The target is a DUF2922 domain-containing protein from Clostridium.

Target sequence: MDTTQTIKLIFKSSEGEKVSMSINNAKENLKKDEISAAMDTVIEKNIFDTKYGNLVEKAGAQVIERNVTKYEMS

Starting nanobody, numbered sequentially along the chain: QVKLEESGGGSVQAGGSLRLSCAASGHTYSDYVMGWFRQVPGKEREGVARIYSKYGLAWYADSVRDRFTISQDNAKNTVYLQMNSLKLEDTAIYYCTLEEVRSSGSRRRYHVWGQGTQVTVSS

Co-folded model of the target and the binder:
């Protein structure tokens, strides 16, 4: 059974709008520190310009995990 | 010279799917953003989806969230846009883009654009 993860990152722009981004099929066991470091890189390097200005603040992160268990009934 | 080669556009019925590809050549950037903008004639280009190479971190415009998925194959310097549940309003010219990510405080130096590929969604 494989676990798949999507990590949703939420930033705030310089104009105050929330901007979300995601990492699909992220590796299991990504730690909060690793997620925080990735968000810091996005802000520090000004990677994503948006129509609401630059991303300037970490507003949150979510790890969304999907697990599938199958039962054969015969 | 950096070049972007786009493919995968075309016509599809509403509710259908298309997959765009964009291969980047002629660069050795270790850190970059690729993605798509789209333009309806008479309107400004709008961002559709972008992916940051280092973490595979993807951004989506609200109008396409949950219907489009951007992905990358770093070995081939190629990004893909899977467009599902297409709507009439998705009809546009889709332009692939590539941007180098530089040290903190750096300005964007280059904003490379492909020639564009037409996506037409019909009922």
């Amino acid at each position: 059974m494989d676990t798949t993860q999507t990590i949703k990152l939420i930033f705030k722009s310089s104009e105050g709008e929330k901007v979300s981004m995601s990492i699909n099929n992220a590796k299991e066991n990504l730690k909060k520190d690793e997620i925080s470091a990735a968000m810091d890189t996005v802000i520090e390097k000004n990677i994503f310009d948006t129509k609401y200005g630059n991303l300037v603040e970490k507003a949150g992160a979510q790890v969304i995990e999907r697990n599938v268990t199958k039962y054969e009934m015969s | 010279q950096v070049k972007l080669e786009e493919s995968g556009g075309g016509s599809v019925q509403a509710g259908g799917s298309l997959r765009l590809s964009c291969a980047a050549s002629g660069h050795t950037y270790s850190d970059y953003v690729m993605g798509w903008f789209r333009q309806v004639p008479g309107k400004e280009r709008e961002g559709v989806a972008r992916i940051y190479s280092k973490y595979g971190l993807a951004w989506y415009a609200d109008s396409v969230r949950d219907r489009f998925t951007i992905s990358q194959d770093n070995a081939k310097n190629t990004v893909y846009l899977q467009m599902n549940s297409l709507k009439l309003e998705d009809t546009a010219i889709y332009y692939c883009t590539l941007e180098e990510v530089r040290s903190s405080g750096s300005r964007r130096r280059y904003h490379v654009w492909g020639q564009g590929t037409q996506v037409t969604v019909s009922s």

Every structure and binding effect described here is a computational prediction, not a measurement.

## L57M

The binder's L57, in CDR2, rests against target L9, M21, S22, I23 and F48. How does the L57M mutant bind compared with the starting design?

It is predicted to bind more tightly, and becomes the best design so far. M57 keeps target L9, M21 and I23 but trades S22 and F48 for F11, A38 and V42, while binder Y52 also picks up V42. Methionine is longer than leucine and unbranched, which probably lets it slip deeper between the target's strands and helix.

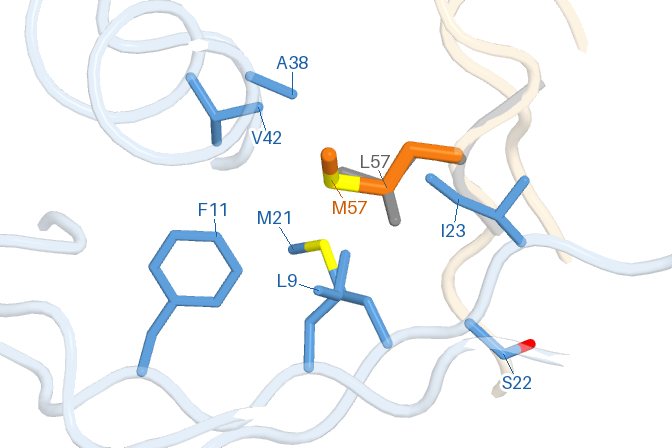
L57M near target L9, F11, M21, I23, A38 and V42, with the old side chain gray, the new one orange and target residues blue. Throughout, dashed lines are the polar contacts of just the one model drawn; the text counts only contacts that most of the models share.

## V33F

Binder V33, in CDR1, only grazes target I47. What is the expected effect of V33F?

It is expected to diminish binding sharply. F33 lies against target I47 and F48, while binder M57 loses target F11. The larger ring may not fit here without disturbing its neighbors.

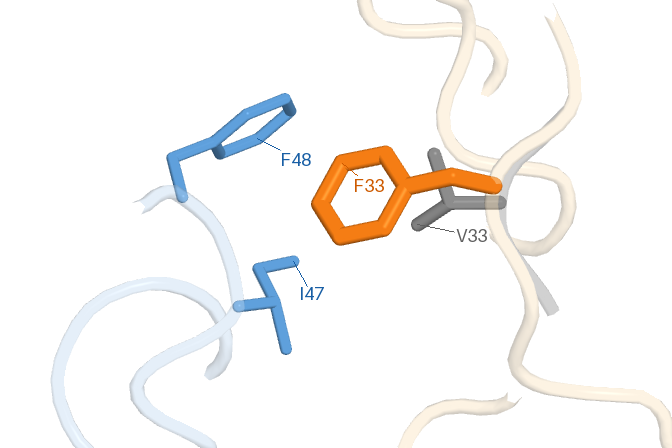
V33F beside target I47 and F48.

## Y52L/G56H/R107K

In CDR2, Y52 sits against target T41, V42, I47 and F48, and G56 brushes S22 and I23. In CDR3, R107 forms a salt bridge with target D49. How does Y52L/G56H/R107K compare with the best design so far?

It is predicted to underperform badly, and no reliable bound structure emerges. Losing tyrosine's broad ring from a hydrophobic patch is a plausible cause, though the other mutations could contribute.

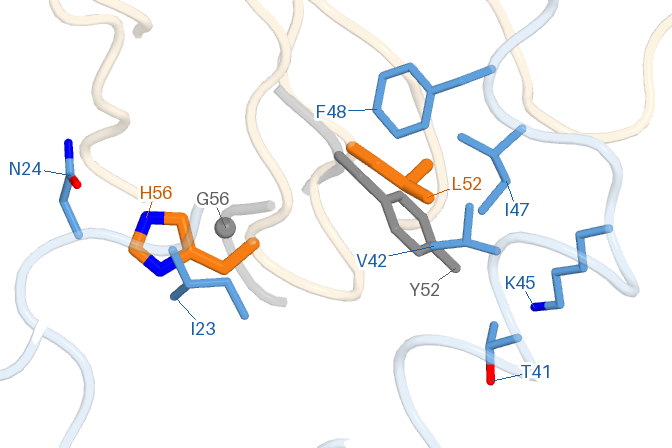
Y52L and G56H laid onto the earlier design's pose, near target I23, T41, V42, I47 and F48.

## R109P

Binder R109, in CDR3, has no lasting contact with the target. Is R109P predicted to bind less well than the best design so far?

No, comparable binding is predicted. P109 also stays clear of the target, which probably explains the indifference. The L57M design remains the best so far.

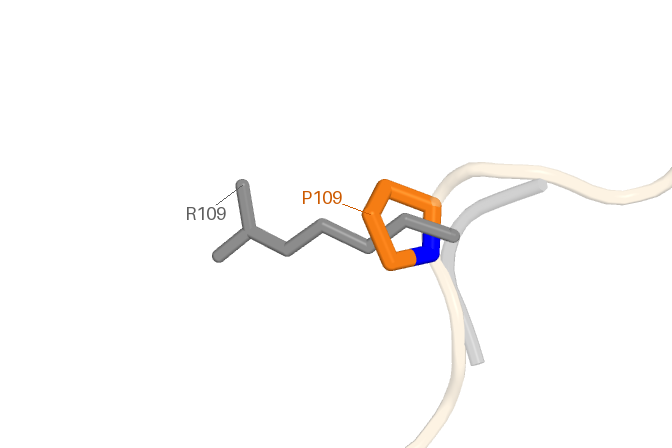
R109P, with no target residue close enough to draw.

## G56L/G105R

Binder G56 skims target S22 and I23, and G105, in CDR3, skims E44, K45 and N46. How does the G56L/G105R mutant bind?

It is predicted to bind about as well as the best design so far, and is not kept. L56 still hardly meets the target, and R105 leans on target N46. Both seem to sit at the rim, where extra bulk adds little.

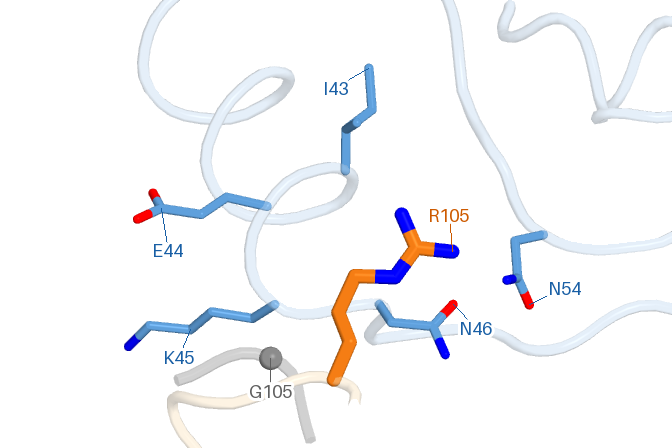
G105R near target E44, K45 and N46.

## Y52H/M57L

Binder Y52 covers target T41, V42, I47 and F48, while M57 reaches L9, F11, M21, I23, A38 and V42. What should Y52H/M57L do to binding?

It is expected to weaken binding greatly, and the model cannot place the binder with confidence. The starting design docks with leucine at 57, so suspicion falls on H52, a smaller, more polar ring facing a greasy surface.

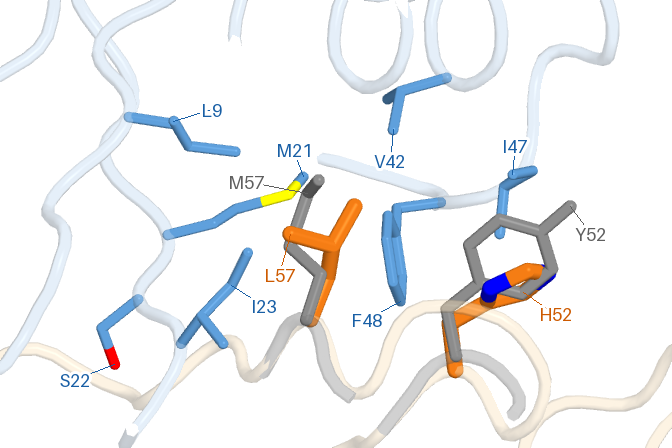
Y52H and M57L near target L9, M21, I23, V42, I47 and F48.

## G56R/W59F/V101P

Binder G56 lies at the edge of target S22 and I23. W59, in CDR2, contacts target M21 and F48, and V101, in CDR3, contacts K45 and I47. How does G56R/W59F/V101P measure up?

It is predicted to underperform the best design so far. R56 only grazes the target, F59 adds target V19 and T50, and P101 keeps I47 but loses K45. The contacts single out no culprit.

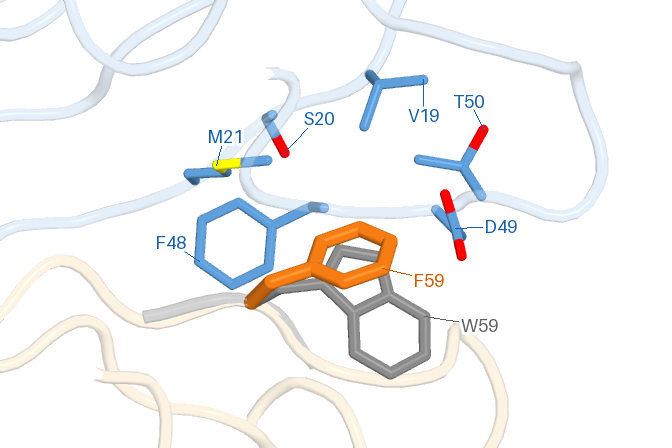
W59F near target V19, M21, F48 and T50.

## R50K/R102K

Binder R50, in CDR2, lies against target F48, and R102, in CDR3, brushes target K45. Is R50K/R102K expected to bind less well?

No, similar binding is expected, and the mutant is set aside. Both lysines repeat the arginines' contacts, presumably because they also offer a long, positively charged side chain.

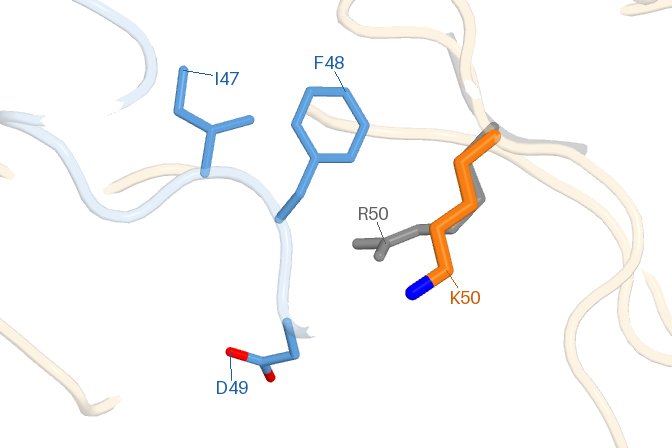
R50K beside target I47, F48 and D49.

## A58F/W59K

Binder A58, in CDR2, makes a backbone-to-backbone hydrogen bond with target S22, and W59 rests on target M21 and F48. How does the A58F/W59K mutant bind?

It is predicted to bind more weakly than the best design so far. F58 keeps the hydrogen bond and spreads over target S22, I23 and N24. K59 touches target V19 and M21 but leaves F48, and binder Y52 and M57 lose target V42 and F11, respectively. A charge beside hydrophobic residues, or the added bulk at 58, may unsettle CDR2.

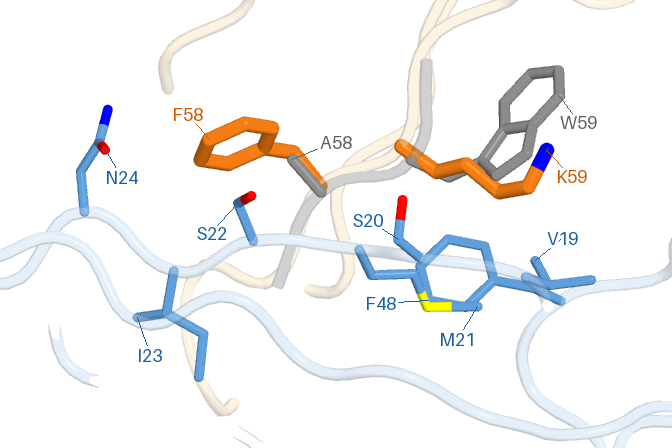
A58F and W59K near target V19, M21, S22, I23, N24 and F48.

## S53N/M57L/H111T

Binder S53, in CDR2, and H111, in CDR3, make no stable target contact, while M57 sits between the target's strands and helix. What effect is expected from S53N/M57L/H111T?

It is expected to diminish binding. N53 and T111 stay off the target. L57 returns to its original contacts, giving up target F11, A38 and V42, so undoing L57M is the likeliest cause.

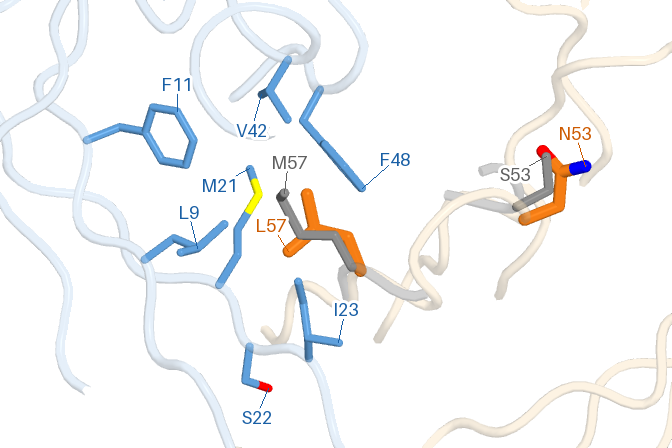
M57L and S53N, with target L9, F11, M21, I23, V42 and F48.

## W59G/G105L

Binder W59 contacts target M21 and F48, and G105 passes lightly by E44, K45 and N46. How does W59G/G105L fare against the best design so far?

It is predicted to roughly match it, and is not adopted. G59 scarcely reaches target M21, L105 makes no lasting contact, and binder R50 gains a hydrogen bond to the backbone of target D49. The tryptophan appears dispensable in this pairing, so losing its ring may not explain the earlier setbacks involving position 59.

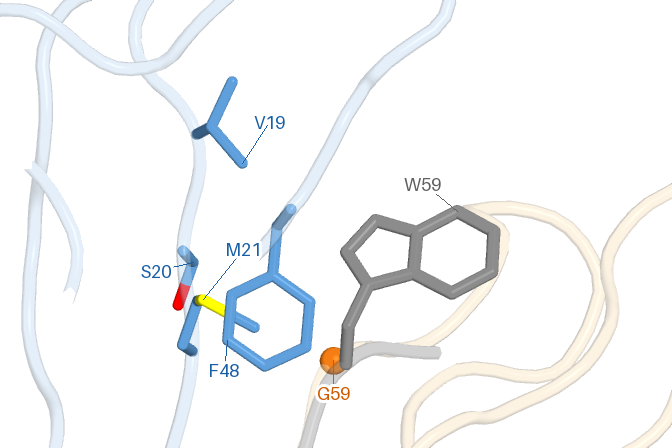
W59G near target V19, M21 and F48.

## E100R/H111T

Neither E100 nor H111, both in the binder's CDR3, touches the target consistently. Is E100R/H111T predicted to bind less well?

No, better binding is predicted, and this becomes the best design so far. The new residues also stay off the target, but others shift. Binder V33 meets target F48, R109 meets D49, and R50 hydrogen-bonds to the D49 backbone, while V101 loses target K45. The effect is probably indirect, through loop shape or a more positive charge, and neither mutation can be credited alone.

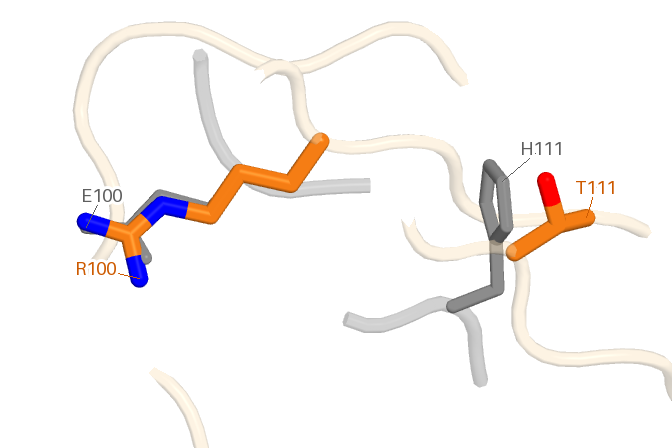
E100R and H111T, with no target residue close enough to draw.

## V33F/R109P

Binder V33 now touches target F48. R109 lies along target F48 and D49, forms a salt bridge with D49, and hydrogen-bonds to the backbone of N46 and I47. How does the V33F/R109P mutant bind?

It is predicted to bind much as the best design so far does, and is not carried forward. F33 nestles among target M21, V42, I47 and F48. P109 touches target N46, I47 and D49 but cannot make arginine's polar bonds. Gains and losses may cancel.

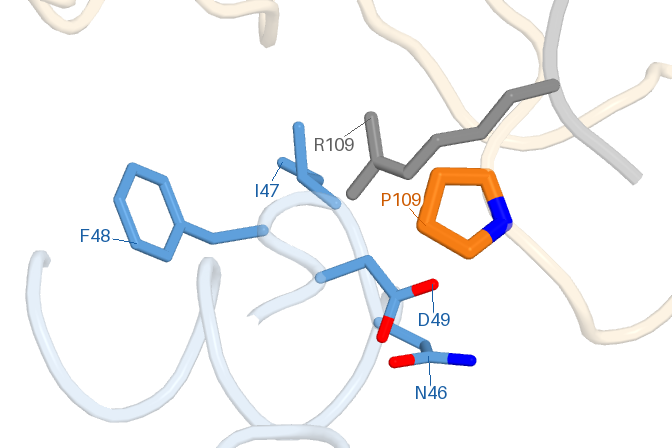
R109P beside target N46, I47, F48 and D49.

## S53I/M57L

Binder S53 stays off the target, while M57 contacts L9, F11, M21, I23, A38 and V42. What is S53I/M57L expected to do?

It is expected to reduce binding. I53 finds no partner, and L57 again falls short of target F11, A38 and V42. This supports the idea that the pocket prefers methionine's reach.

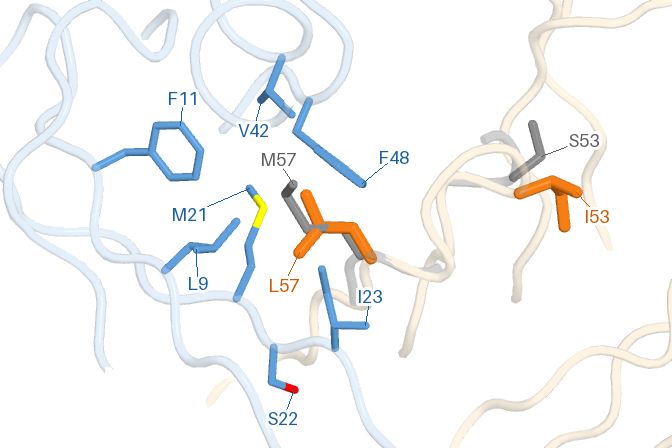
M57L and S53I, with target L9, F11, M21, I23 and V42.

## D31T/Y52W/M57F

Binder D31, in CDR1, forms a salt bridge with target K45. Y52 rests on target V42, I47 and F48, and M57 occupies the pocket by L9 and F11. How does D31T/Y52W/M57F compare?

It is predicted to fall far behind the best design so far, with no dependable bound structure. Two bigger, rigid side chains may overfill the interface, and threonine cannot form the salt bridge. These effects cannot be separated.

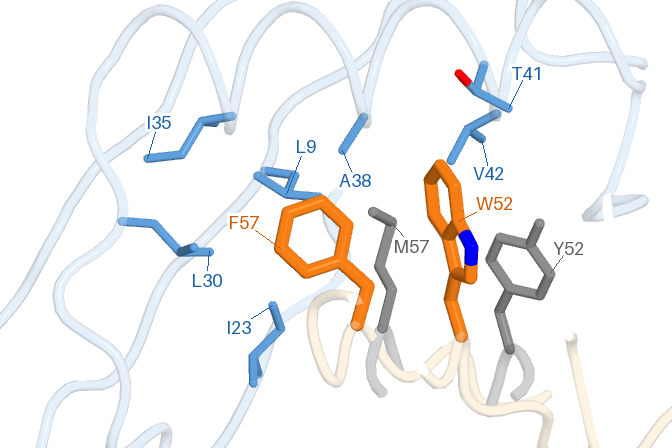
Y52W and M57F near target L9, I23, A38, T41 and V42.

## V33F with R100 and T111

Binder V33 contacts target F48 in the design carrying E100R/H111T. Is V33F alone expected to weaken binding here?

Yes, it is expected to bind much more weakly. F33 touches target I47 and F48 but misses M21 and V42, both of which it reaches alongside R109P. Binder R109 also loses its hydrogen bond to target I47. The ring seems to need an accompanying change in CDR3 to settle in.

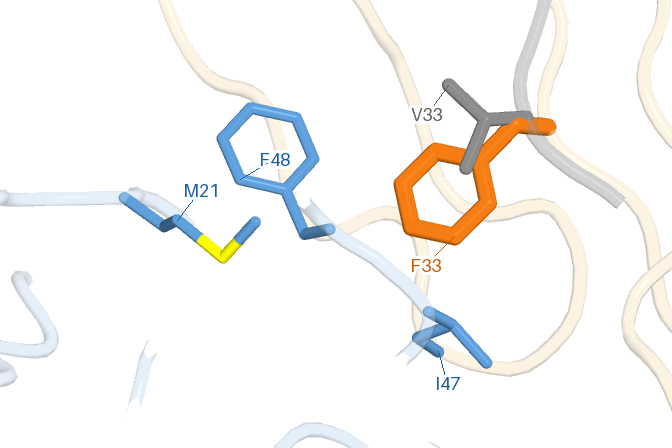
V33F near target M21, I47 and F48.

## D31E/Y55L/G56R

Binder D31 pairs with target K45, and G56 brushes S22 and I23. Y55, in CDR2, lies on target A38 and T41 and hydrogen-bonds to T41. How does the D31E/Y55L/G56R mutant bind?

It is predicted to bind more weakly than the best design so far. E31 preserves the salt bridge and R56 stays peripheral. L55 contacts target I23 and A38 but loses T41, having no hydroxyl for the hydrogen bond. That may be the cost, although G56R also appears in an earlier mutant predicted to bind less well.

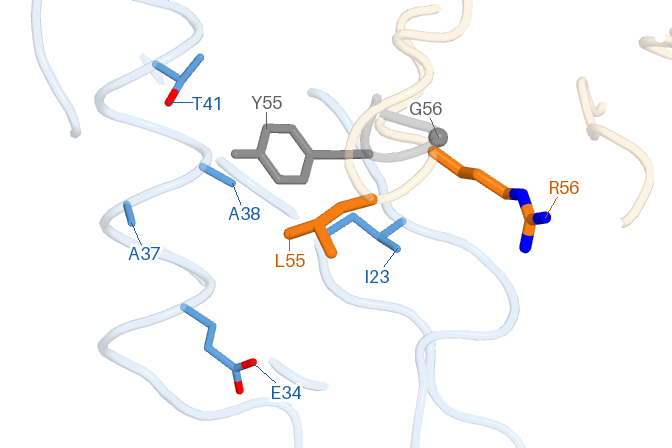
Y55L and G56R near target I23, A38 and T41.

## D31N/V33I/Y52H

Binder D31 forms its salt bridge with target K45, V33 touches F48, and Y52 covers V42, I47 and F48. What effect should D31N/V33I/Y52H have?

It is expected to diminish binding severely, and no convincing complex emerges. Every mutant replacing Y52 ends this way, which suggests the tyrosine matters, though it is never changed alone.

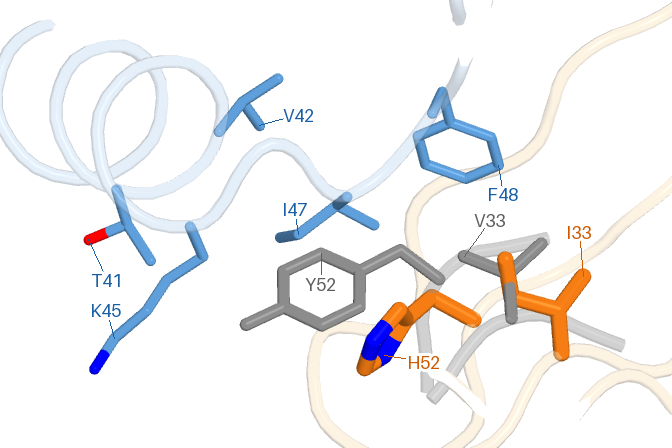
Y52H and V33I near target T41, V42, I47 and F48.

## V33F/E99S/V101P

Binder V33 touches target F48. In CDR3, E99 sits near the like-charged target D49, and V101 rests on target I47. How does V33F/E99S/V101P compare with the best design so far?

It is predicted to outperform it, and is kept. F33 reaches target M21, V42, I47 and F48, S99 removes the repulsion with D49, and P101 contacts K45 and I47. Binder R107 gains a backbone hydrogen bond to target N46, while D31 loses its salt bridge. The CDR3 mutations may let the ring seat properly, but their separate contributions are unknown.

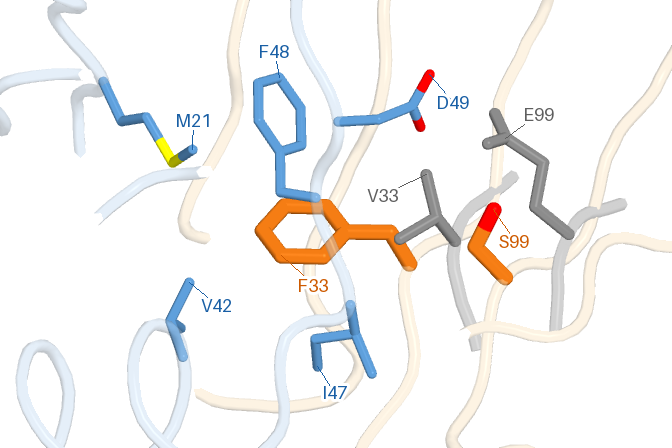
V33F and E99S near target M21, V42, I47, F48 and D49.

## What this target wants

The best design overall carries V33F/L57M/E99S/E100R/V101P/H111T. It has a confidently modelled interface and is predicted to bind far better than the starting nanobody.

Final sequence: QVKLEESGGGSVQAGGSLRLSCAASGHTYSDYFMGWFRQVPGKEREGVARIYSKYGMAWYADSVRDRFTISQDNAKNTVYLQMNSLKLEDTAIYYCTLSRPRSSGSRRRYTVWGQGTQVTVSS

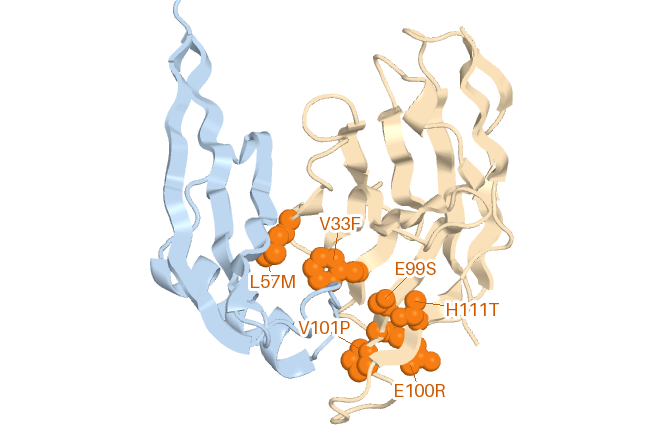
The whole final complex, with the target pale blue, the binder pale orange and side chains that differ from the start shown as orange spheres.

The predictions favor a hydrophobic core built from CDR1 and CDR2. Binder position 57 suits flexible methionine, which ends up against target L9, M21 and I23. Position 52 appears to need tyrosine over target V42 and I47. Tyrosine at 55 covers target I23, L30 and A38, and the backbone of 58 pairs with target S22. Phenylalanine at 33 fills the space among target M21, V42, I47 and F48, but is tolerated only alongside CDR3 mutations, which in both cases include a proline.

Around target D49, the predictions favor positive or neutral neighbors: binder R50 and R109 form salt bridges with it, and serine replaces glutamate at 99. Binder positions 56, 59 and 105 tolerate some changes but show no predicted gain. The things to avoid are replacing Y52, returning to leucine at 57, and adding F33 on its own.